User: What is the target, and where does the binder sit?

The target sequence is: MGMFDFLKVDVVEKVKVPKYTAHLNIDGKELTVADLGVNSVTVAGAKLKVGQSVSFDLALKDPKQSLKLKGAGTVAAVDKKKGTRINFTSLPEDSKKAVALFLARLAITR

The starting nanobody (VHH) sequence is: QLQLVESGGGLVQPGGSLRLSCEASGSISSFDFRAWYRQAPGKQRELVAWIASFGVTNYADSVKGRFTISRDNAKNTVYLQMNSLRPEDTAIYYCAAFKFGFREAVYHWGKGTPVTVSS

Here is the predicted structure of the unmutated complex.
């Protein structure tokens, strides 16, 4: 192990995620997605309260893949600036894997 | 300050086994994925396996059935069990942890642990 090589290793790296589209629909209303992770989604413009349970349709698309799924979640936070975060509470196991694979393909293959 | 430290690499004969460990010194609870990558001399770094924060795993085709990724959250450690090792598995193995944002991902990398599979 070379000490120079160790000192030059970039241990923190920020990379652009390839552009993809994300849409969340609750009760027929399409909401703008501001953030998406493997366990949660954050949307703008929702009139929801912390602790509220919701059912949703989630659609993700990029040039190489698309994913549509149905699930349920609970509103974990509401912030005028950051949006409304919904934690997933009921997602079939196949849907959980599909979201993870979609996101992993965007970040891990980069 | 999060640091990832790999261990468990070394020299092993073809057909042998090794278990790699990657311990995190710091909080990793907000990270979406833990992963192992490898880089052989003269080749691009390639994904070996990943594990999502809720337990789903995925493997490169070249290691399916031979390698297993797992984790111990109490120890902030992820493992790579490598069985039936082949000379083509020779590489420096890196662990990574990463968190998605909508427009960017933040990666934390370990320094790597060398694995040599040779007679």
């Amino acid at each position: 192990m070379g000490m120079f090589d160790f000192l030059k290793v970039d241990v923190v790296e920020k990379v652009k995620v390839p552009k993809y589209t994300a849409h969340l629909n609750i009760d027929g209303k399409e909401l703008t997605v501001a953030d998406l992770g493997v366990n949660s989604v954050t949307v703008a413009g929702a009139k929801l309260k912390v602790g509220q349970s919701v059912s949703f349709d989630l659609a993700l698309k990029d040039p190489k893949q698309s994913l549509k799924l149905k699930g349920a979640g609970t509103v974990a936070a509401v912030d005028k600036k950051k949006g409304t975060r919904i934690n997933f509470t009921s997602l079939p196991e196949d849907s959980k894997k599909a979201v993870a694979l979609f996101l992993a393909r965007l970040a891990i293959t980069r | 300050q999060l640091q990832l430290v790999e261990s468990g690499g070394g020299l092993v004969q073809p057909g042998g086994s090794l278990r790699l460990s990657c311990e995190a010194s710091g909080s990793i609870s907000s990270f979406d994925f833990r992963a192992w990558y490898r880089q052989a001399p003269g080749k691009q770094r390639e994904l070996v396996a990943w594990i999502a924060s809720f337990g789903v795993t995925n493997y490169a085709d070249s290691v399916k059935g031979r390698f297993t990724i797992s984790r111990d959250n109490a120890k902030n450690t992820v493992y790579l069990q490598m069985n039936s090792l082949r000379p083509e598995d020779t590489a420096i193995y890196y662990c990574a942890a990463f968190k998605f944002g909508f427009r960017e991902a933040v990666y934390h990398w370990g320094k790597g642990t060398p694995v040599t599979v040779s007679s």

Expert: The target is a PilZ domain-containing protein from Alphaproteobacteria, possibly just one domain of it. The site spans its V11 to V17 strand, residues around Y20 and V33 to N39, and a helix from K96 to A107, followed by I108. Numbering is sequential along each chain, with no antibody scheme. Structures and outcomes alike are computed, with nothing measured in a lab.

User: Binder F33, in CDR1, lies against target V38, A100, L103, A104 and I108. Is the F33->Y candidate predicted to bind more strongly than the start?

Expert: No, equivalently, so the start remains the incumbent, the design to beat. Tyrosine hydrogen-bonds to the target's A100 backbone but loses L103, perhaps an even trade.

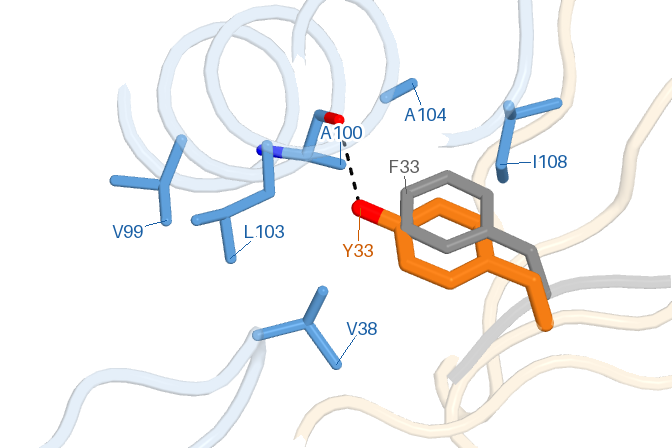
F33->Y beside target V38, A100, L103 and A104, with the old side chain gray, the new one orange and target residues blue. Throughout, dashed lines are the polar contacts of just the one model drawn; the discussion ignores those that don't recur across predictions.

User: In CDR2, W50 touches target A100, L101, A104 and I108, and F54 touches target V38 and K96. Do W50->Y and F54->P make a weaker or stronger predicted partner?

Expert: Apparently neither. Tyrosine keeps only target A104 and I108, and proline only K96. New contacts elsewhere, including a salt bridge from binder R45 to target E13, may compensate.

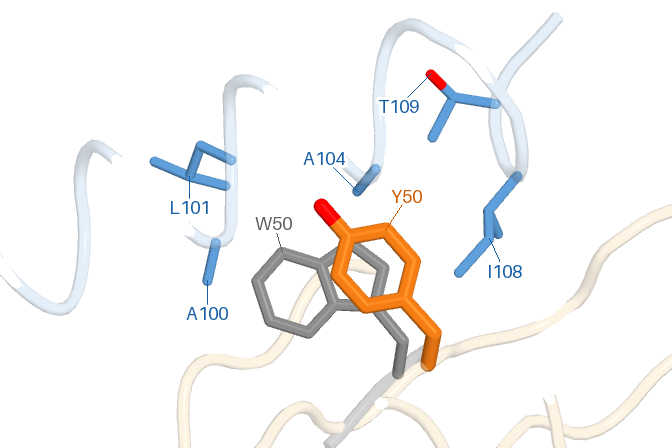
W50->Y beside target A100, L101, A104 and I108.

User: R103, in CDR3, pairs its backbone with that of target V17. Is predicted binding gained or reduced with R103->K?

Expert: Neither; it's unchanged. Lysine keeps that hydrogen bond, which probably depends little on the side chain.

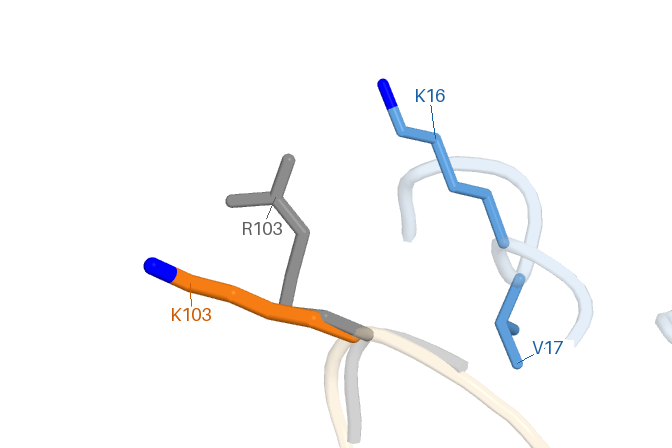
R103->K beside target K16 and V17.

User: In CDR3, F98 meets target I108 and H108 meets target V12. Do F98->Y and H108->Y give a stronger modelled binder than the incumbent?

Expert: No, an equivalent one. Each tyrosine keeps its predecessor's partner, suggesting that these rings do much the same job.

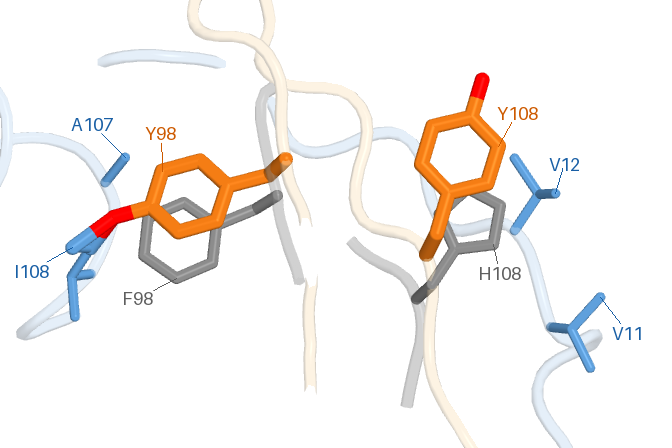
F98->Y and H108->Y beside target V11, V12, A107 and I108.

User: Binder F33 rests between target V38 and the helix. Does F33->R make a weaker or stronger predicted partner?

Expert: Far weaker, it appears. The binder cannot be placed reliably, so no new contacts can be read. The likely cause is the cost of burying a charge among nonpolar side chains, where both phenylalanine and tyrosine fit.

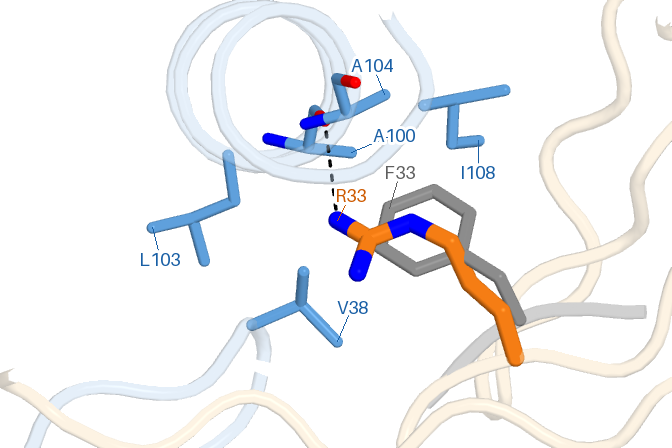
F33->R with target V38, A100, L103, A104 and I108.

User: F102, in CDR3, contacts target Y20 and A34, and its backbone bonds to target D35. Is computed binding gained or reduced with F102->V?

Expert: Neither. Valine only grazes target A34 and D35, so the ring's contacts seem dispensable.

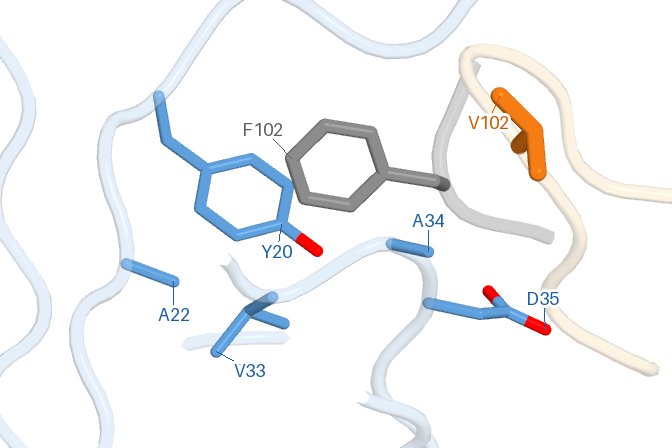
F102->V beside target Y20, A34 and D35.

User: R34, in CDR1, has no steady target contact. Y107, in CDR3, touches target E13 and V15 and bonds to the target backbone at E13 and A107. Do R34->M and Y107->F give a stronger predicted binder?

Expert: Yes, stronger, and both substitutions enter the incumbent. Binder F107 keeps the backbone bond to target E13, loses the one to A107, and lies against V15 and I108. Binder M34 also lacks a steady contact. Better nonpolar packing or an effect within the nanobody could be responsible, but neither substitution can be credited alone.

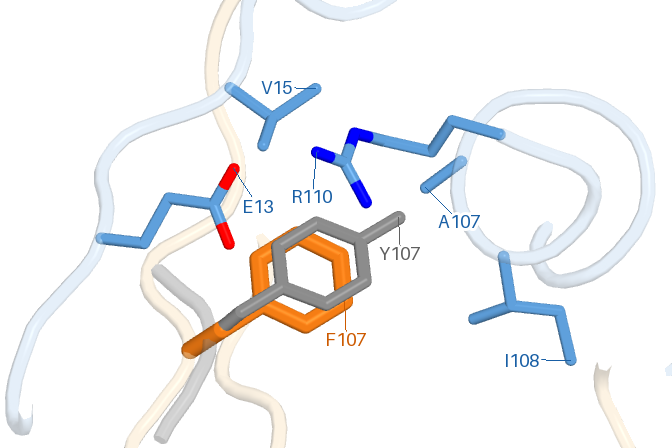
Y107->F beside target E13, V15, A107 and I108.

User: F100, in CDR3, sits against target V17, L103 and A107. Is the F100->W candidate a weaker or stronger modelled partner?

Expert: Weaker, it appears, so it is dropped. Tryptophan reaches target V17, Y20, L36, L103 and L106, but binder D32 and Y37 lose hydrogen bonds to the target backbone, and binder F98 loses target I108. The larger ring may wedge the surrounding interface apart.

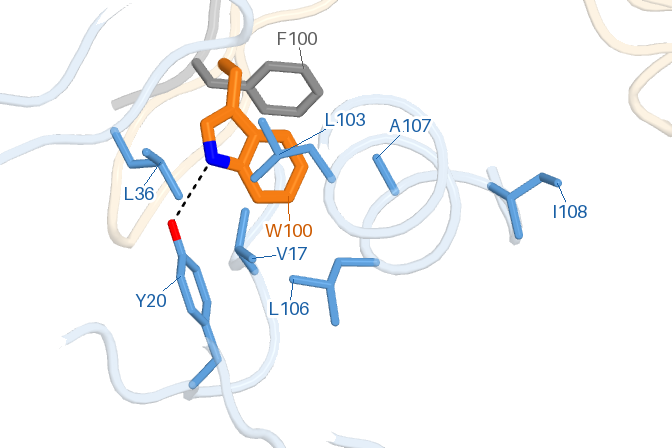
F100->W beside target V17, Y20, L36, L103 and L106.

User: Binder R103 and F107 pair with the target backbone at V17 and E13, and the latter's ring meets target V15 and I108. Is predicted binding gained or reduced with R103->G and F107->Y?

Expert: Neither; the incumbent stays. Both backbone bonds survive, and tyrosine regains its bond to target A107. This hints that either ring serves and that M34 matters to the earlier gain, though the accompanying glycine clouds the comparison.

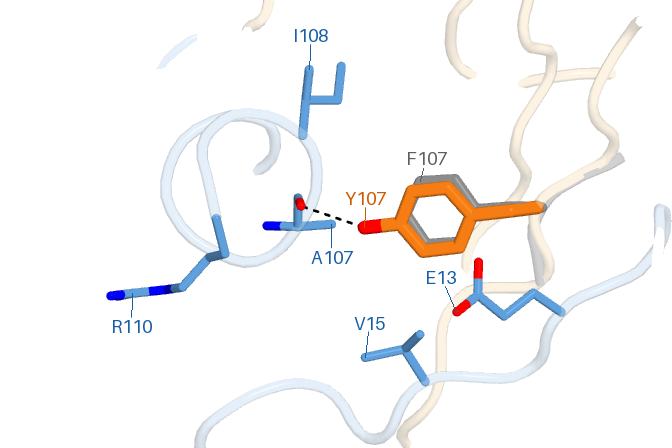
F107->Y beside target E13, V15, A107 and I108.

User: Binder F54 now touches target V38, N39 and K96. Is the F54->T candidate expected to bind more strongly than the incumbent?

Expert: Yes, and it takes over. Threonine keeps only target V38, while binder V56 gains target A100. A smaller residue may let CDR2 settle against the helix. Proline shows no such gain, but it constrains the backbone and comes paired with W50->Y.

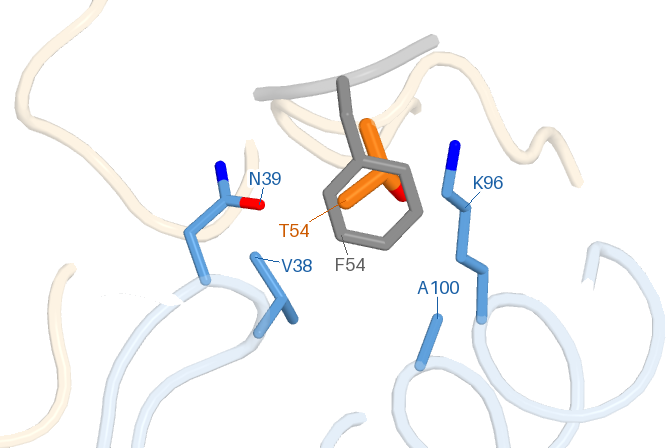
F54->T beside target V38, N39, K96 and A100.

User: D32, in CDR1, lies along target G37 and V38 and bonds to the latter's backbone. Is modelled binding gained or reduced with D32->A?

Expert: Reduced, so aspartate stays. Alanine merely brushes target V38, and binder F102 loses target A34. A methyl group cannot accept a hydrogen bond, which probably costs CDR1 an anchor on this loop.

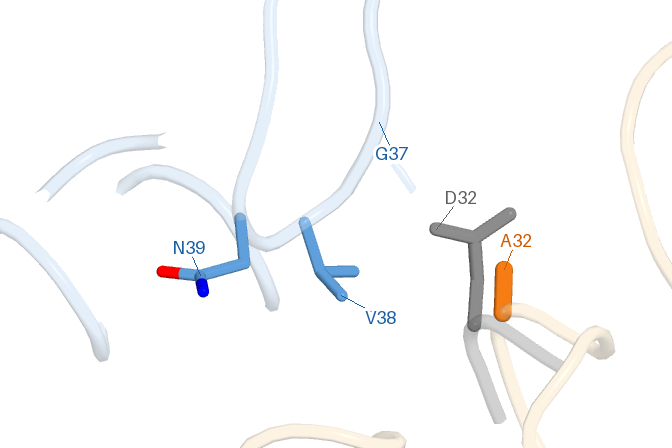
D32->A beside target G37, V38 and N39.

User: The incumbent's F102 rests on target A34. Does F102->R make a weaker or stronger predicted partner?

Expert: Apparently neither. Arginine's backbone bonds to target D35, and binder E104 gains a salt bridge to target K14. The position may be exposed enough to accommodate a charge.

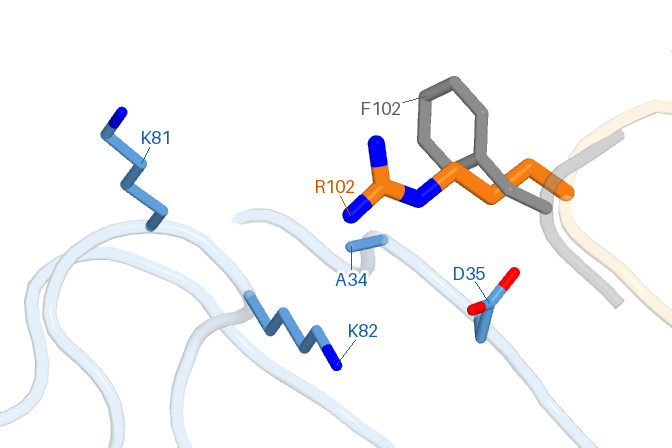
F102->R beside target A34, D35, K81 and K82.

User: V56, in CDR2, contacts target K96, K97 and A100, while G101, in CDR3, skims target D35. Is computed binding gained or reduced with V56->W and G101->R?

Expert: It's unchanged. Tryptophan keeps the target lysines and trades A100 for a hydrogen bond and packing with E93, perhaps an even exchange. Arginine hardly reaches target D35, despite their opposite charges.

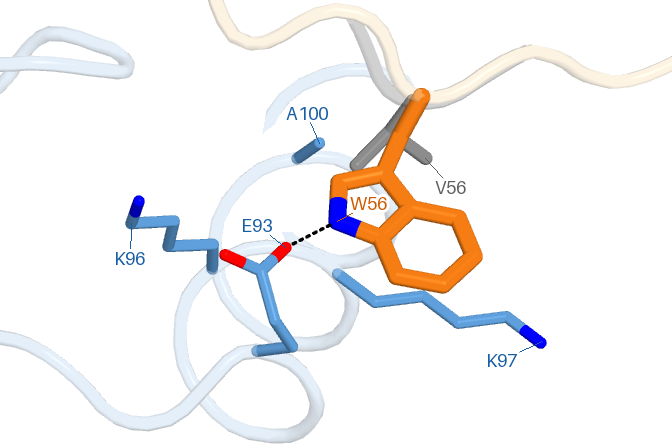
V56->W beside target E93, K96, K97 and A100.

User: Binder F100 still touches target V17, L103 and A107. Is the F100->T candidate a stronger predicted binder than the incumbent?

Expert: Yes, stronger, and it is carried forward. Threonine bonds to the target's L103 backbone and nestles against L103 and L106. Binder K99 gains a salt bridge to target D35, and binder F98 reaches target A104, although binder F33, Y37 and W50 lose target I108. Given the tryptophan result, this spot seems to suit a small side chain that can hydrogen-bond.

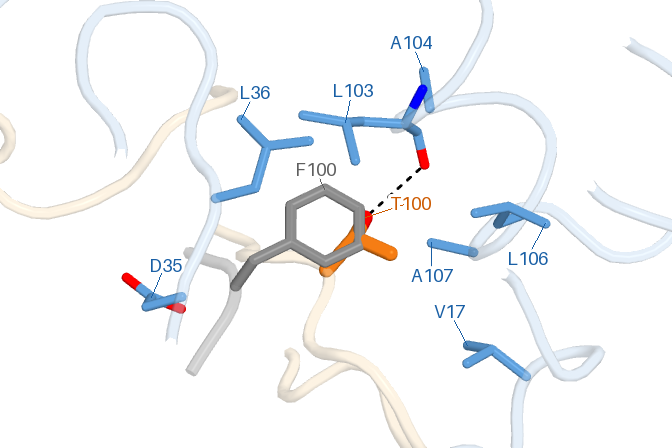
F100->T beside target V17, L103, L106 and A107.

User: A105, in CDR3, pairs with the target's V15 backbone and touches its A107. Does A105->M make a weaker or stronger modelled partner?

Expert: Weaker, it appears, so alanine stays. Methionine adds target V17 and L106, but binder K99 loses its salt bridge and binder F98 loses target A104 and I108. Extra bulk again seems to displace useful neighbours.

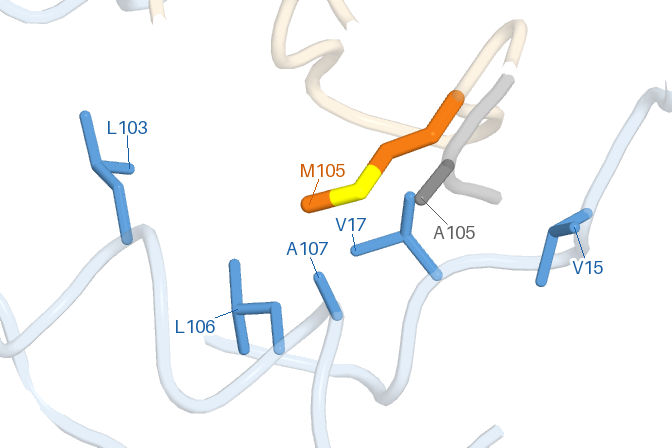
A105->M beside target V15, V17, L106 and A107.

User: A52, in CDR2, lightly brushes target V38 and A100, and binder F102 now meets target Y20, A22, V33 and A34. Is predicted binding gained or reduced with A52->D and F102->R?

Expert: Neither. Aspartate contacts target V38, while arginine bonds to the target backbone at Y20 and V33. Losses elsewhere, including binder E104's salt bridge to target K14, may offset these gains.

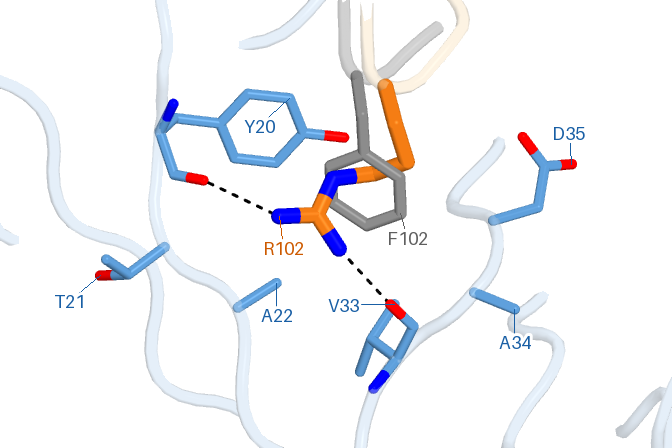
F102->R beside target Y20, A22, V33 and A34.

User: With binder F102 on that same patch, is the F102->W candidate expected to bind more strongly?

Expert: No, about equally. Tryptophan retains only target Y20 and A22, again suggesting a tolerant position.

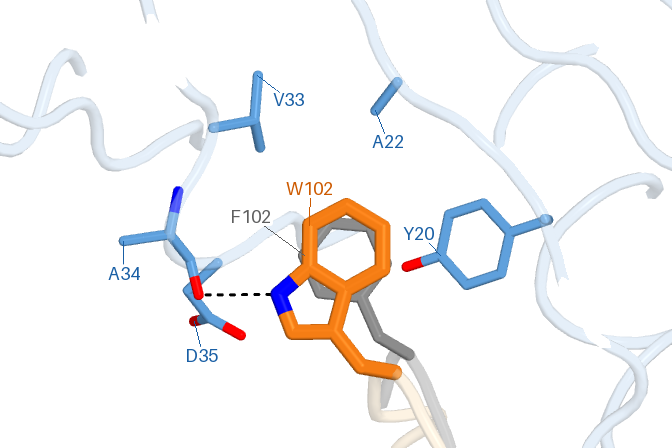
F102->W beside target Y20, A22, V33 and A34.

User: S53, in CDR2, hydrogen-bonds to target N39. Does S53->T make a weaker or stronger predicted partner?

Expert: Apparently neither. Threonine keeps the bond, and its extra methyl seems to add little.

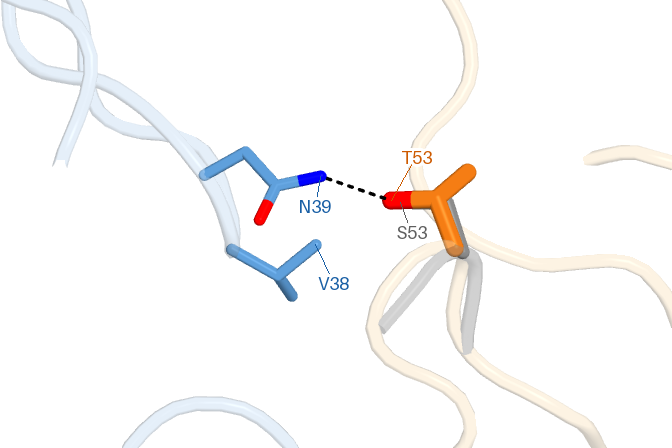
S53->T beside target V38 and N39.

User: Which design is best overall?

Expert: The one carrying R34->M, F54->T, F100->T and Y107->F. It is predicted to bind far better than the start, with a confidently modelled interface.

Its sequence is: QLQLVESGGGLVQPGGSLRLSCEASGSISSFDFMAWYRQAPGKQRELVAWIASTGVTNYADSVKGRFTISRDNAKNTVYLQMNSLRPEDTAIYYCAAFKTGFREAVFHWGKGTPVTVSS

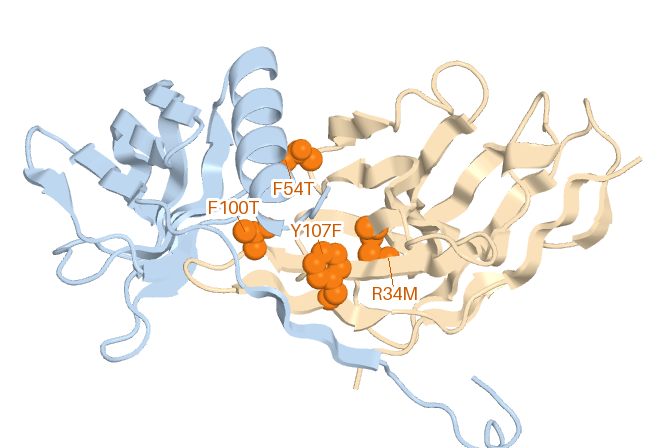
The whole final complex, with the target pale blue, the binder pale orange and side chains that differ from the start as orange spheres.

User: What does this target want from a binder?

Expert: The predictions favor backbone pairing between binder positions 103, 105, 107 and 109 and the target's V11 to V17 strand, with aromatic rings at binder 33, 50, 98 and 107 covering the helix's nonpolar face. Binder D32, a hydroxyl at 53 and K99 supply polar links to target V38, N39 and D35, respectively.

On the binder, they also favor compact residues: threonine at 54 and 100, and alanine at 105. M34 is supported only as part of a pair with F107. Positions 102 and 103 tolerate varied side chains. The things to avoid are arginine at 33, losing the aspartate at 32, and extra bulk at 100 or 105, where a residue can touch more of the target while predicted binding falls.